# Fitting Helices to the Strands of a Polyketide Cyclase/Dehydrase

How does a helical binder grip a surface that is mostly polar? This site on a bacterial polyketide cyclase/dehydrase consists of strands and loops where a few hydrophobic side chains sit among threonines, amides and acids. Covering the hydrophobic groups is favorable, but a buried polar group needs a partner to replace the water it loses.

Target sequence: MATIYRDIEIDCSLDKAWDQLRDFGNAARLFAGVLVDCQEASGERTVTFNNGYVVQEQLVSLDEEKCRLAYTVVNGDFAHHSASMQMLPSAGGVKFVWISDFLPHEATQRVEPLVEAGCQAIKRFLESL

Starting minibinder, 63 residues: YRAMEEALQKFKRLEGSFNEIAIEIFEAAKRLAEETGDEEGALAEYRKYIALLLREAKRQAAQ

Predicted complex (target, then binder):
């Protein structure tokens, strides 16, 4: 099973960071430059990447106490997909943790650069608030 | 825009994968924005056609 784990320190208060992340339809702002559009309804979001690739994601869990959001890709690009994003308190700000588990294992080469770019995009957005 | 409708019809005829068609719609929307100068209108057309594509993909999967 392929798993991508990334974390990054972000200079933003926990309350501000979670307020932005918890809004499932906010992805195009949160990940600006990687995503160019996000349309959300009823816990399902359709995101467009900057190359025109379209992915549909279903919210699985939103945990206010742990500041954790879990979702799955549902438009057939994976045999299995589960991912989570979480904000953890850290000295001077928050630690943003993104975990993505999926099959087939070969998708790692496609997904890993997107997670790296997404971490930089969310850091950039949150630190600009 | 006529190119976005043509792309959707290709998908309905099983003449392209979901993301091949999605990319055609995306590129057609970018051209529309450039030609008209109306980025908001082009985005609205893009969103309309992506929603139609997603609905058709669900219909095909249920068959």

All structures here are predicted, and effects on binding are computed from them rather than measured.

The binder meets the target with helices 2 and 3. Each trial mutates the parent, meaning the best design so far. Residues belong to the binder unless labeled as the target's.

## 1. N19Q

N19Q, applied to the starting design, yields a tighter predicted binder. On helix 2, N19 packs against target Y53 and hydrogen-bonds to both that residue and the backbone of target V54. Glutamine keeps the packing and backbone bond but loses the other bond, while K58 loses its salt bridge to target E44. These losses do not explain the gain, though the longer amide may reach the backbone more comfortably. N19Q is carried forward.

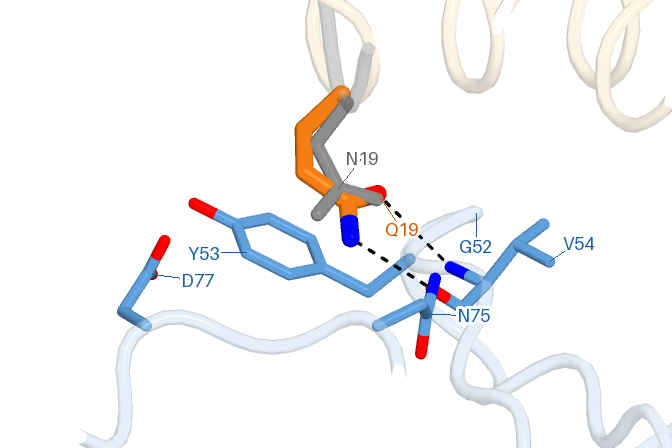
N19Q, with the old side chain gray, the new one orange, and target residues including Y53, V54 and D77 blue. Dashes in these pictures mark polar contacts in a single prediction; a bond that most other predictions lack is treated as absent in the text.

## 2. I50V and L54Q

The I50V/L54Q variant is predicted to bind far worse than the parent. On helix 3, I50 rests against target V54, which the shorter valine only grazes. Q54 preserves leucine's packing against target T46 and Q56 and adds a hydrogen bond to the threonine, and the K58 salt bridge returns. These polar gains may fail to repay lost hydrophobic burial, but neither mutation is isolated.

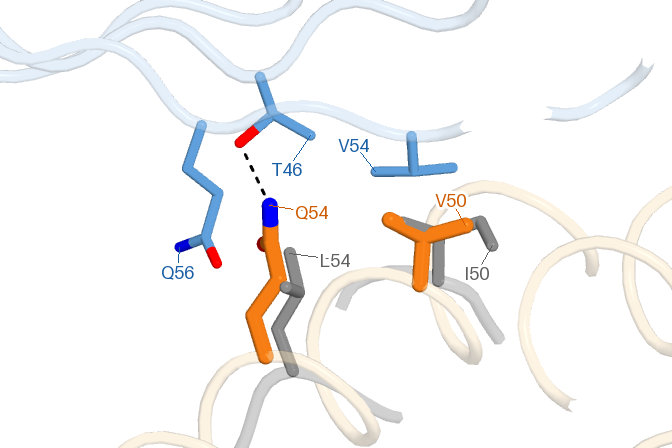
I50V and L54Q beside target T46, V54 and Q56.

## 3. A3T and Q19F

In the model, A3T with Q19F appears to compromise binding severely. Position 3, on helix 1, has no lasting target contact either way. F19 still lies against target Y53 but cannot hydrogen-bond to the backbone of target V54, a plausible cause of the decline.

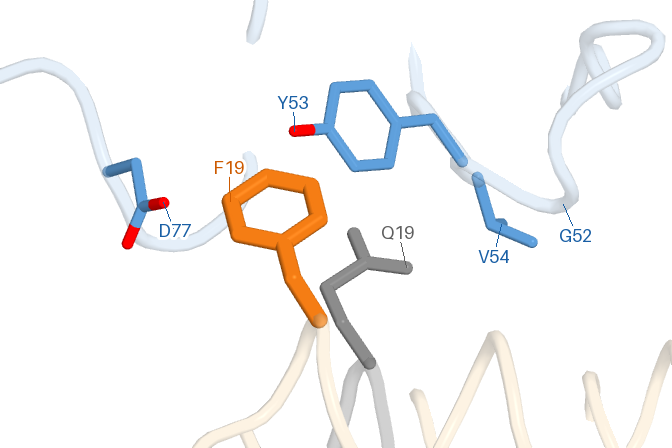
Q19F beside target G52, Y53, V54 and D77.

## 4. R47K

R47K yields a much looser predicted binder. R47, on helix 3, forms a salt bridge with target D37 and leans on target Q39. With lysine, the binder cannot be placed reliably. Because the charge is conserved, arginine's reach or its flat guanidinium group probably matters.

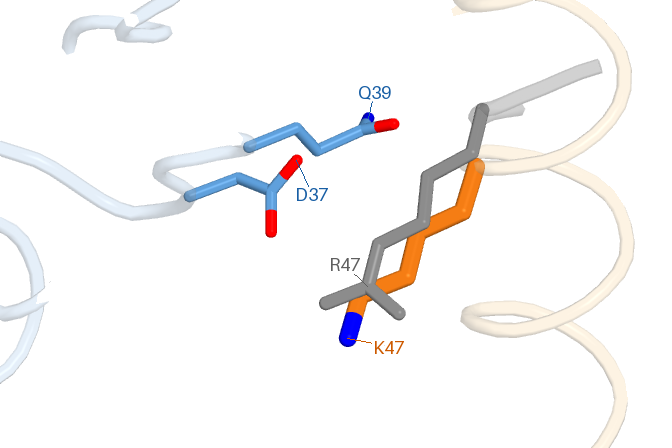
R47K beside target D37 and Q39.

## 5. Q19M and I23N

Against the parent, the Q19M/I23N variant's computed binding is far worse. In the parent, Q19 bonds to the target backbone while I23, a turn along helix 2, covers target G52 and Y53. The variant has no dependable pose. Removing an amide at one position and hydrophobic cover at the other could both contribute.

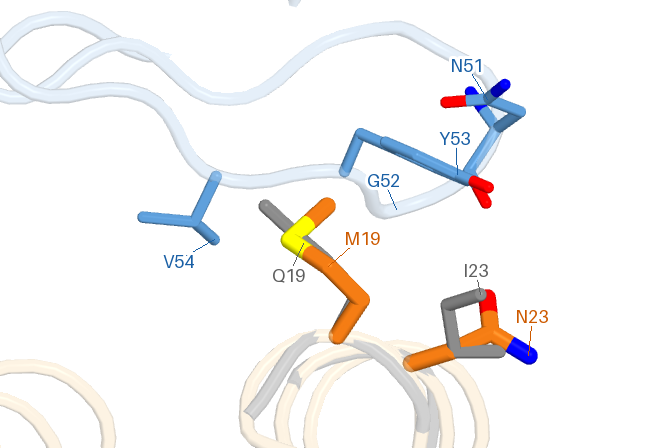
Q19M and I23N laid onto the parent's pose, near target G52, Y53 and V54.

## 6. F18Y

F18Y appears to weaken predicted binding sharply. F18, on helix 2, sits against target V54. Tyrosine keeps that contact and also reaches target N75; elsewhere, K58 regains its salt bridge and I23 leaves target Y53. The contacts do not readily explain so large a loss, though the added hydroxyl may be costly to accommodate.

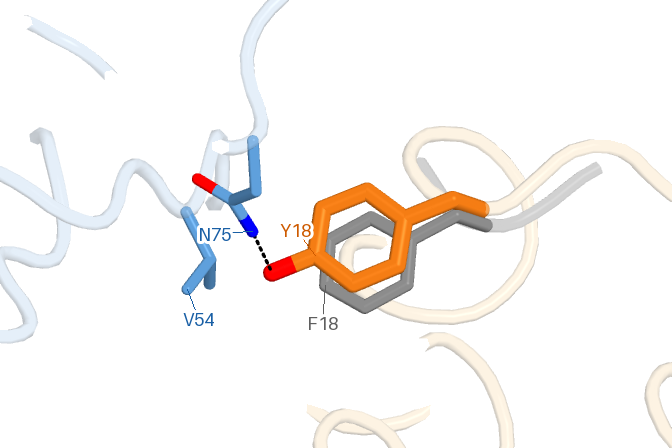
F18Y beside target V54 and N75.

## 7. F26L

F26L gives a binder expected to be looser than the parent. From helix 2, the F26 ring spans target V36, T48, N50, N51 and G52, whereas leucine reaches only the glycine. A broad aromatic face seems better suited to covering this junction of strands and loop.

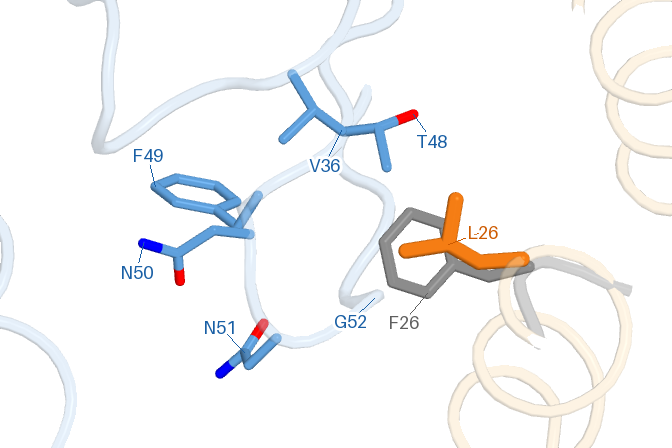
F26L among target V36, T48, N50, N51 and G52.

## 8. L43E and L54M

The L43E/L54M variant's modelled binding is judged far worse. L43, on helix 3, brushes target D37, while glutamate makes no persistent contact. M54 retains packing against target T46 and Q56, and I23 slips off target Y53. Repulsion between E43 and the target's aspartate is a reasonable inference, although methionine may share responsibility.

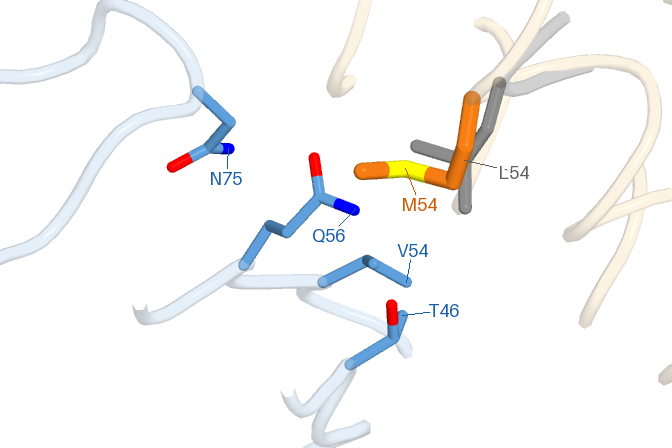
L54M beside target T46, V54, Q56 and N75.

## 9. L14G and E34A

L14G with E34A appears to boost predicted binding. Neither position 14, in a loop, nor position 34, on helix 2, steadily touches the target before or after, so contacts offer no explanation. An effect on how the helices settle is possible. Both mutations join the parent.

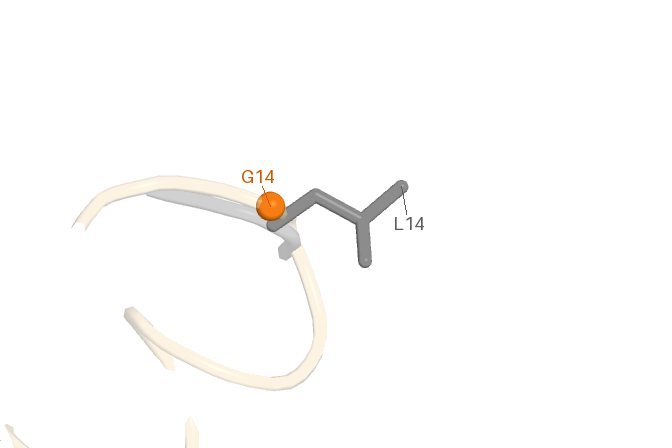
L14G, with no target residue close enough to draw.

## 10. F18I and R47M

F18I and R47M together yield a far looser predicted binder. They remove the ring that meets target V54 and the charge that pairs with target D37. No trustworthy pose emerges, and the two effects cannot be separated.

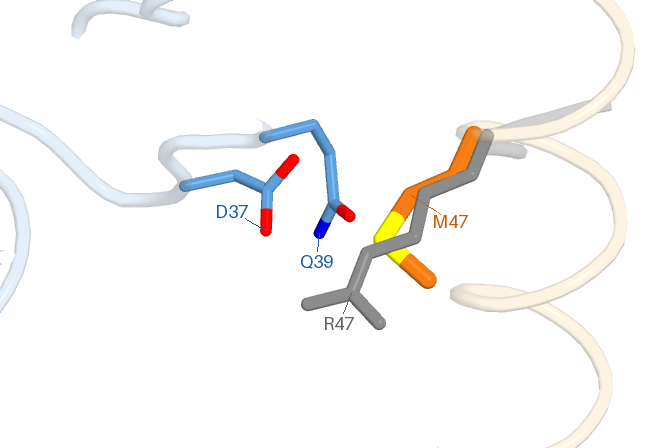
R47M beside target D37 and Q39.

## 11. Q19W and L54T

The Q19W/L54T variant is computed to bind far worse, and its placement is uncertain. Bulky tryptophan replaces the amide bonded to the backbone of target V54, while threonine shortens the side chain lying across target T46 and Q56. Either change could disturb the fit.

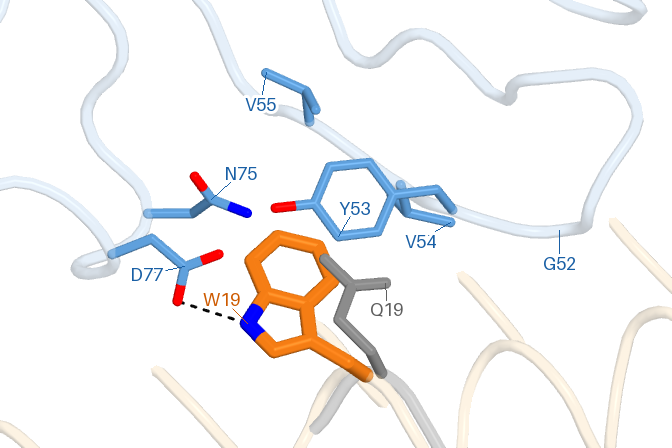
Q19W near target Y53, V54, N75 and D77.

## 12. Y1S and A3T

In the prediction, Y1S with A3T appears to strengthen binding. These N-terminal positions have no stable target contact in either design, leaving the gain unexplained. Both mutations are carried forward. The presence of A3T here suggests, without proving, that Q19F drives the loss in trial 3.

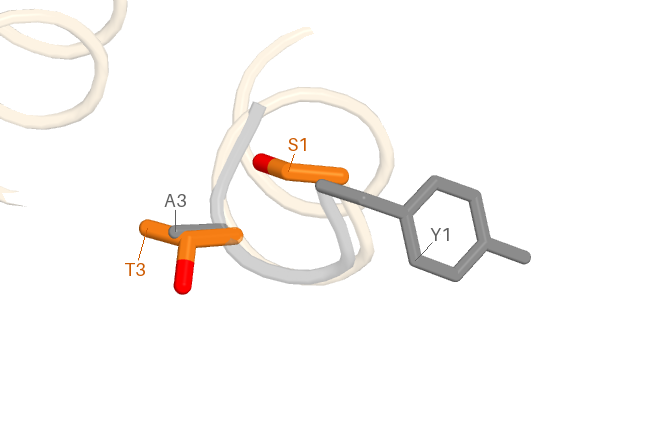
Y1S and A3T, with no target residue near enough to show.

## 13. L54V

L54V yields a binder predicted to be about equivalent to the parent. Valine loses leucine's contact with target T46 but keeps target Q56, suggesting that packing against the threonine is dispensable here. The parent retains L54.

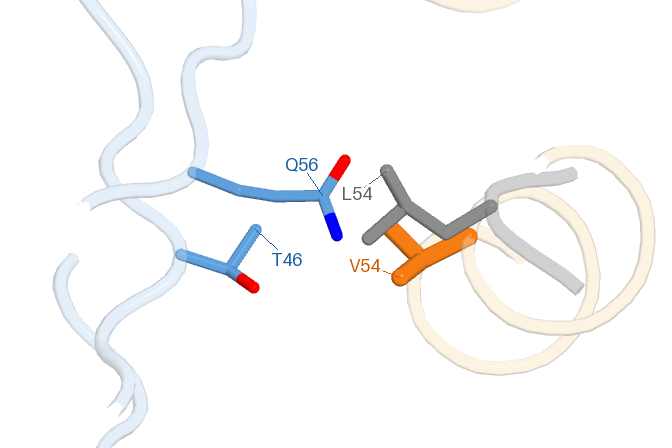
L54V beside target T46 and Q56.

## 14. Y46L

Compared with the parent, the Y46L variant has worse computed binding. Y46, on helix 3, both packs against and hydrogen-bonds to target T48. Leucine does neither, and F26 also loses touch with that threonine. New packing by L43 and R47 against target D37 apparently falls short of compensating.

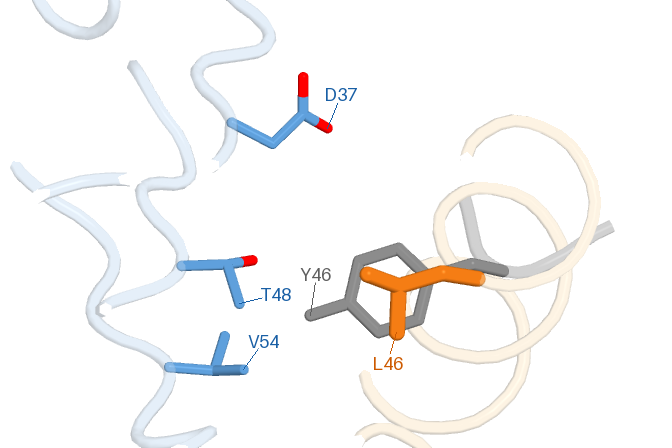
Y46L near target D37, T48 and V54.

## 15. A22W and F26N

A22W with F26N appears to damage modelled binding greatly. Small A22, on helix 2, fits against target V54, where tryptophan may not have room. Asparagine removes the broad ring covering target V36, T48 and the nearby loop. Without a reliable pose, both explanations remain tentative.

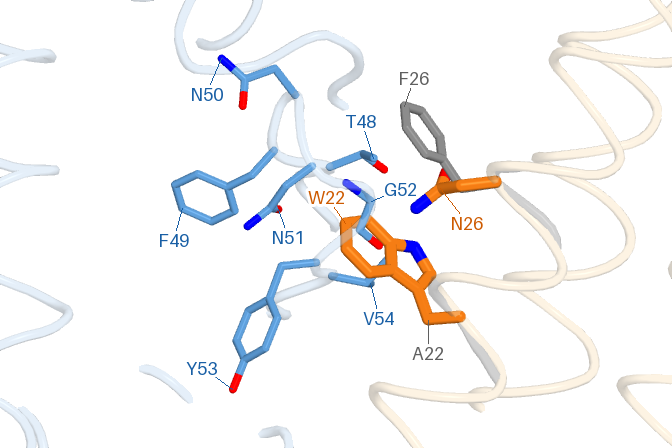
A22W and F26N laid onto the parent's pose, near target T48, N50, G52 and V54.

## 16. Q19K and K58S

Q19K and K58S yield a much looser predicted binder. In the current parent, Q19 hydrogen-bonds to target D77 besides engaging target Y53 and the backbone of target V54. Lysine exchanges all this for a salt bridge to the aspartate. S58, on helix 3, loses faint contacts with target E44 and Q56, and I23 leaves target G52. A charge pair seems a poor substitute for the amide's interactions, though K58S may contribute.

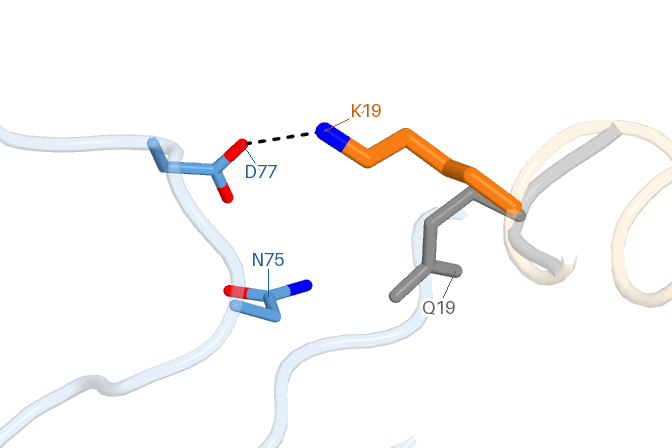
Q19K near target N75 and D77, with the parent laid onto the variant's pose.

## 17. F18Q and I23G

The F18Q/I23G variant is predicted to bind worse than the parent. Q18 gives up the ring's packing against target V54 and only skims target N75, while G23 scarcely reaches target G52, which isoleucine covers. Reduced hydrophobic contact along helix 2 is the likely cost.

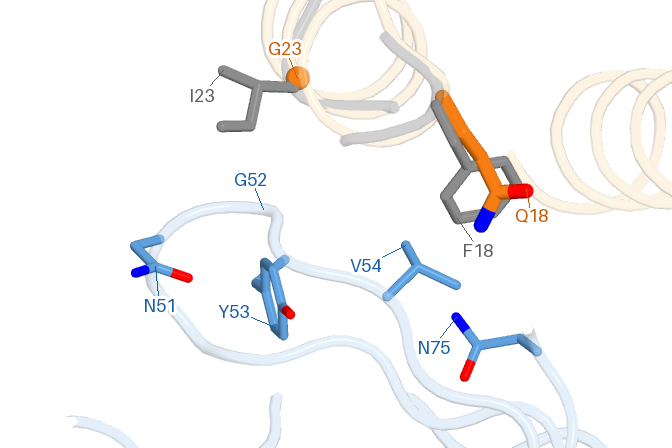
F18Q and I23G near target G52, V54 and N75.

## What the predictions favor

The best design comes from trial 12 and carries Y1S, A3T, L14G, N19Q and E34A. Its predicted binding is far better than the starting design's, and its interface is modelled with confidence. Of its mutations, only N19Q makes steady contact with the target.

Final sequence: SRTMEEALQKFKRGEGSFQEIAIEIFEAAKRLAAETGDEEGALAEYRKYIALLLREAKRQAAQ

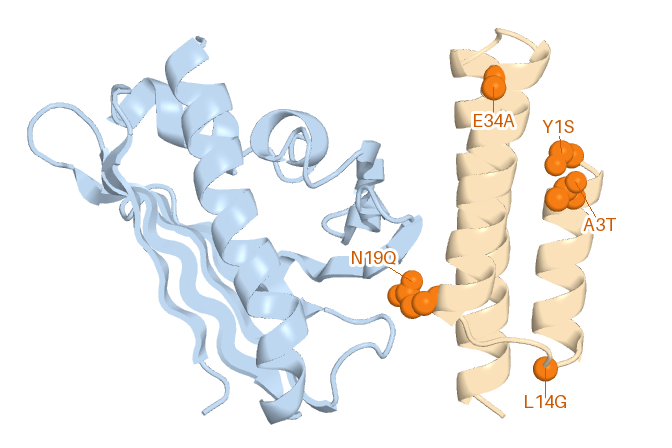
The final complex, with the target pale blue, the binder pale orange and side chains that differ from the start as orange spheres.

On helix 2, the predictions favor phenylalanine at 18 and small alanine at 22 against target V54, hydrophobic I23 over target G52, and the broad F26 ring across the strands and loop. Position 19 does best with glutamine, whose neutral amide reaches both the backbone of target V54 and target D77.

On helix 3, they favor Y46 for packing and hydrogen bonding at target T48, arginine at 47 for target D37, and I50 against target V54. Position 54 accepts leucine or valine beside target Q56. The preferences at 22, 23 and 50 are less certain because they rest on paired mutations.

The changes to avoid are those that remove the interface's aromatic rings, give up the backbone hydrogen bond or, more tentatively, place an acid near target D37. Even a hydroxyl added to F18, or lysine in place of R47, carries a large predicted cost.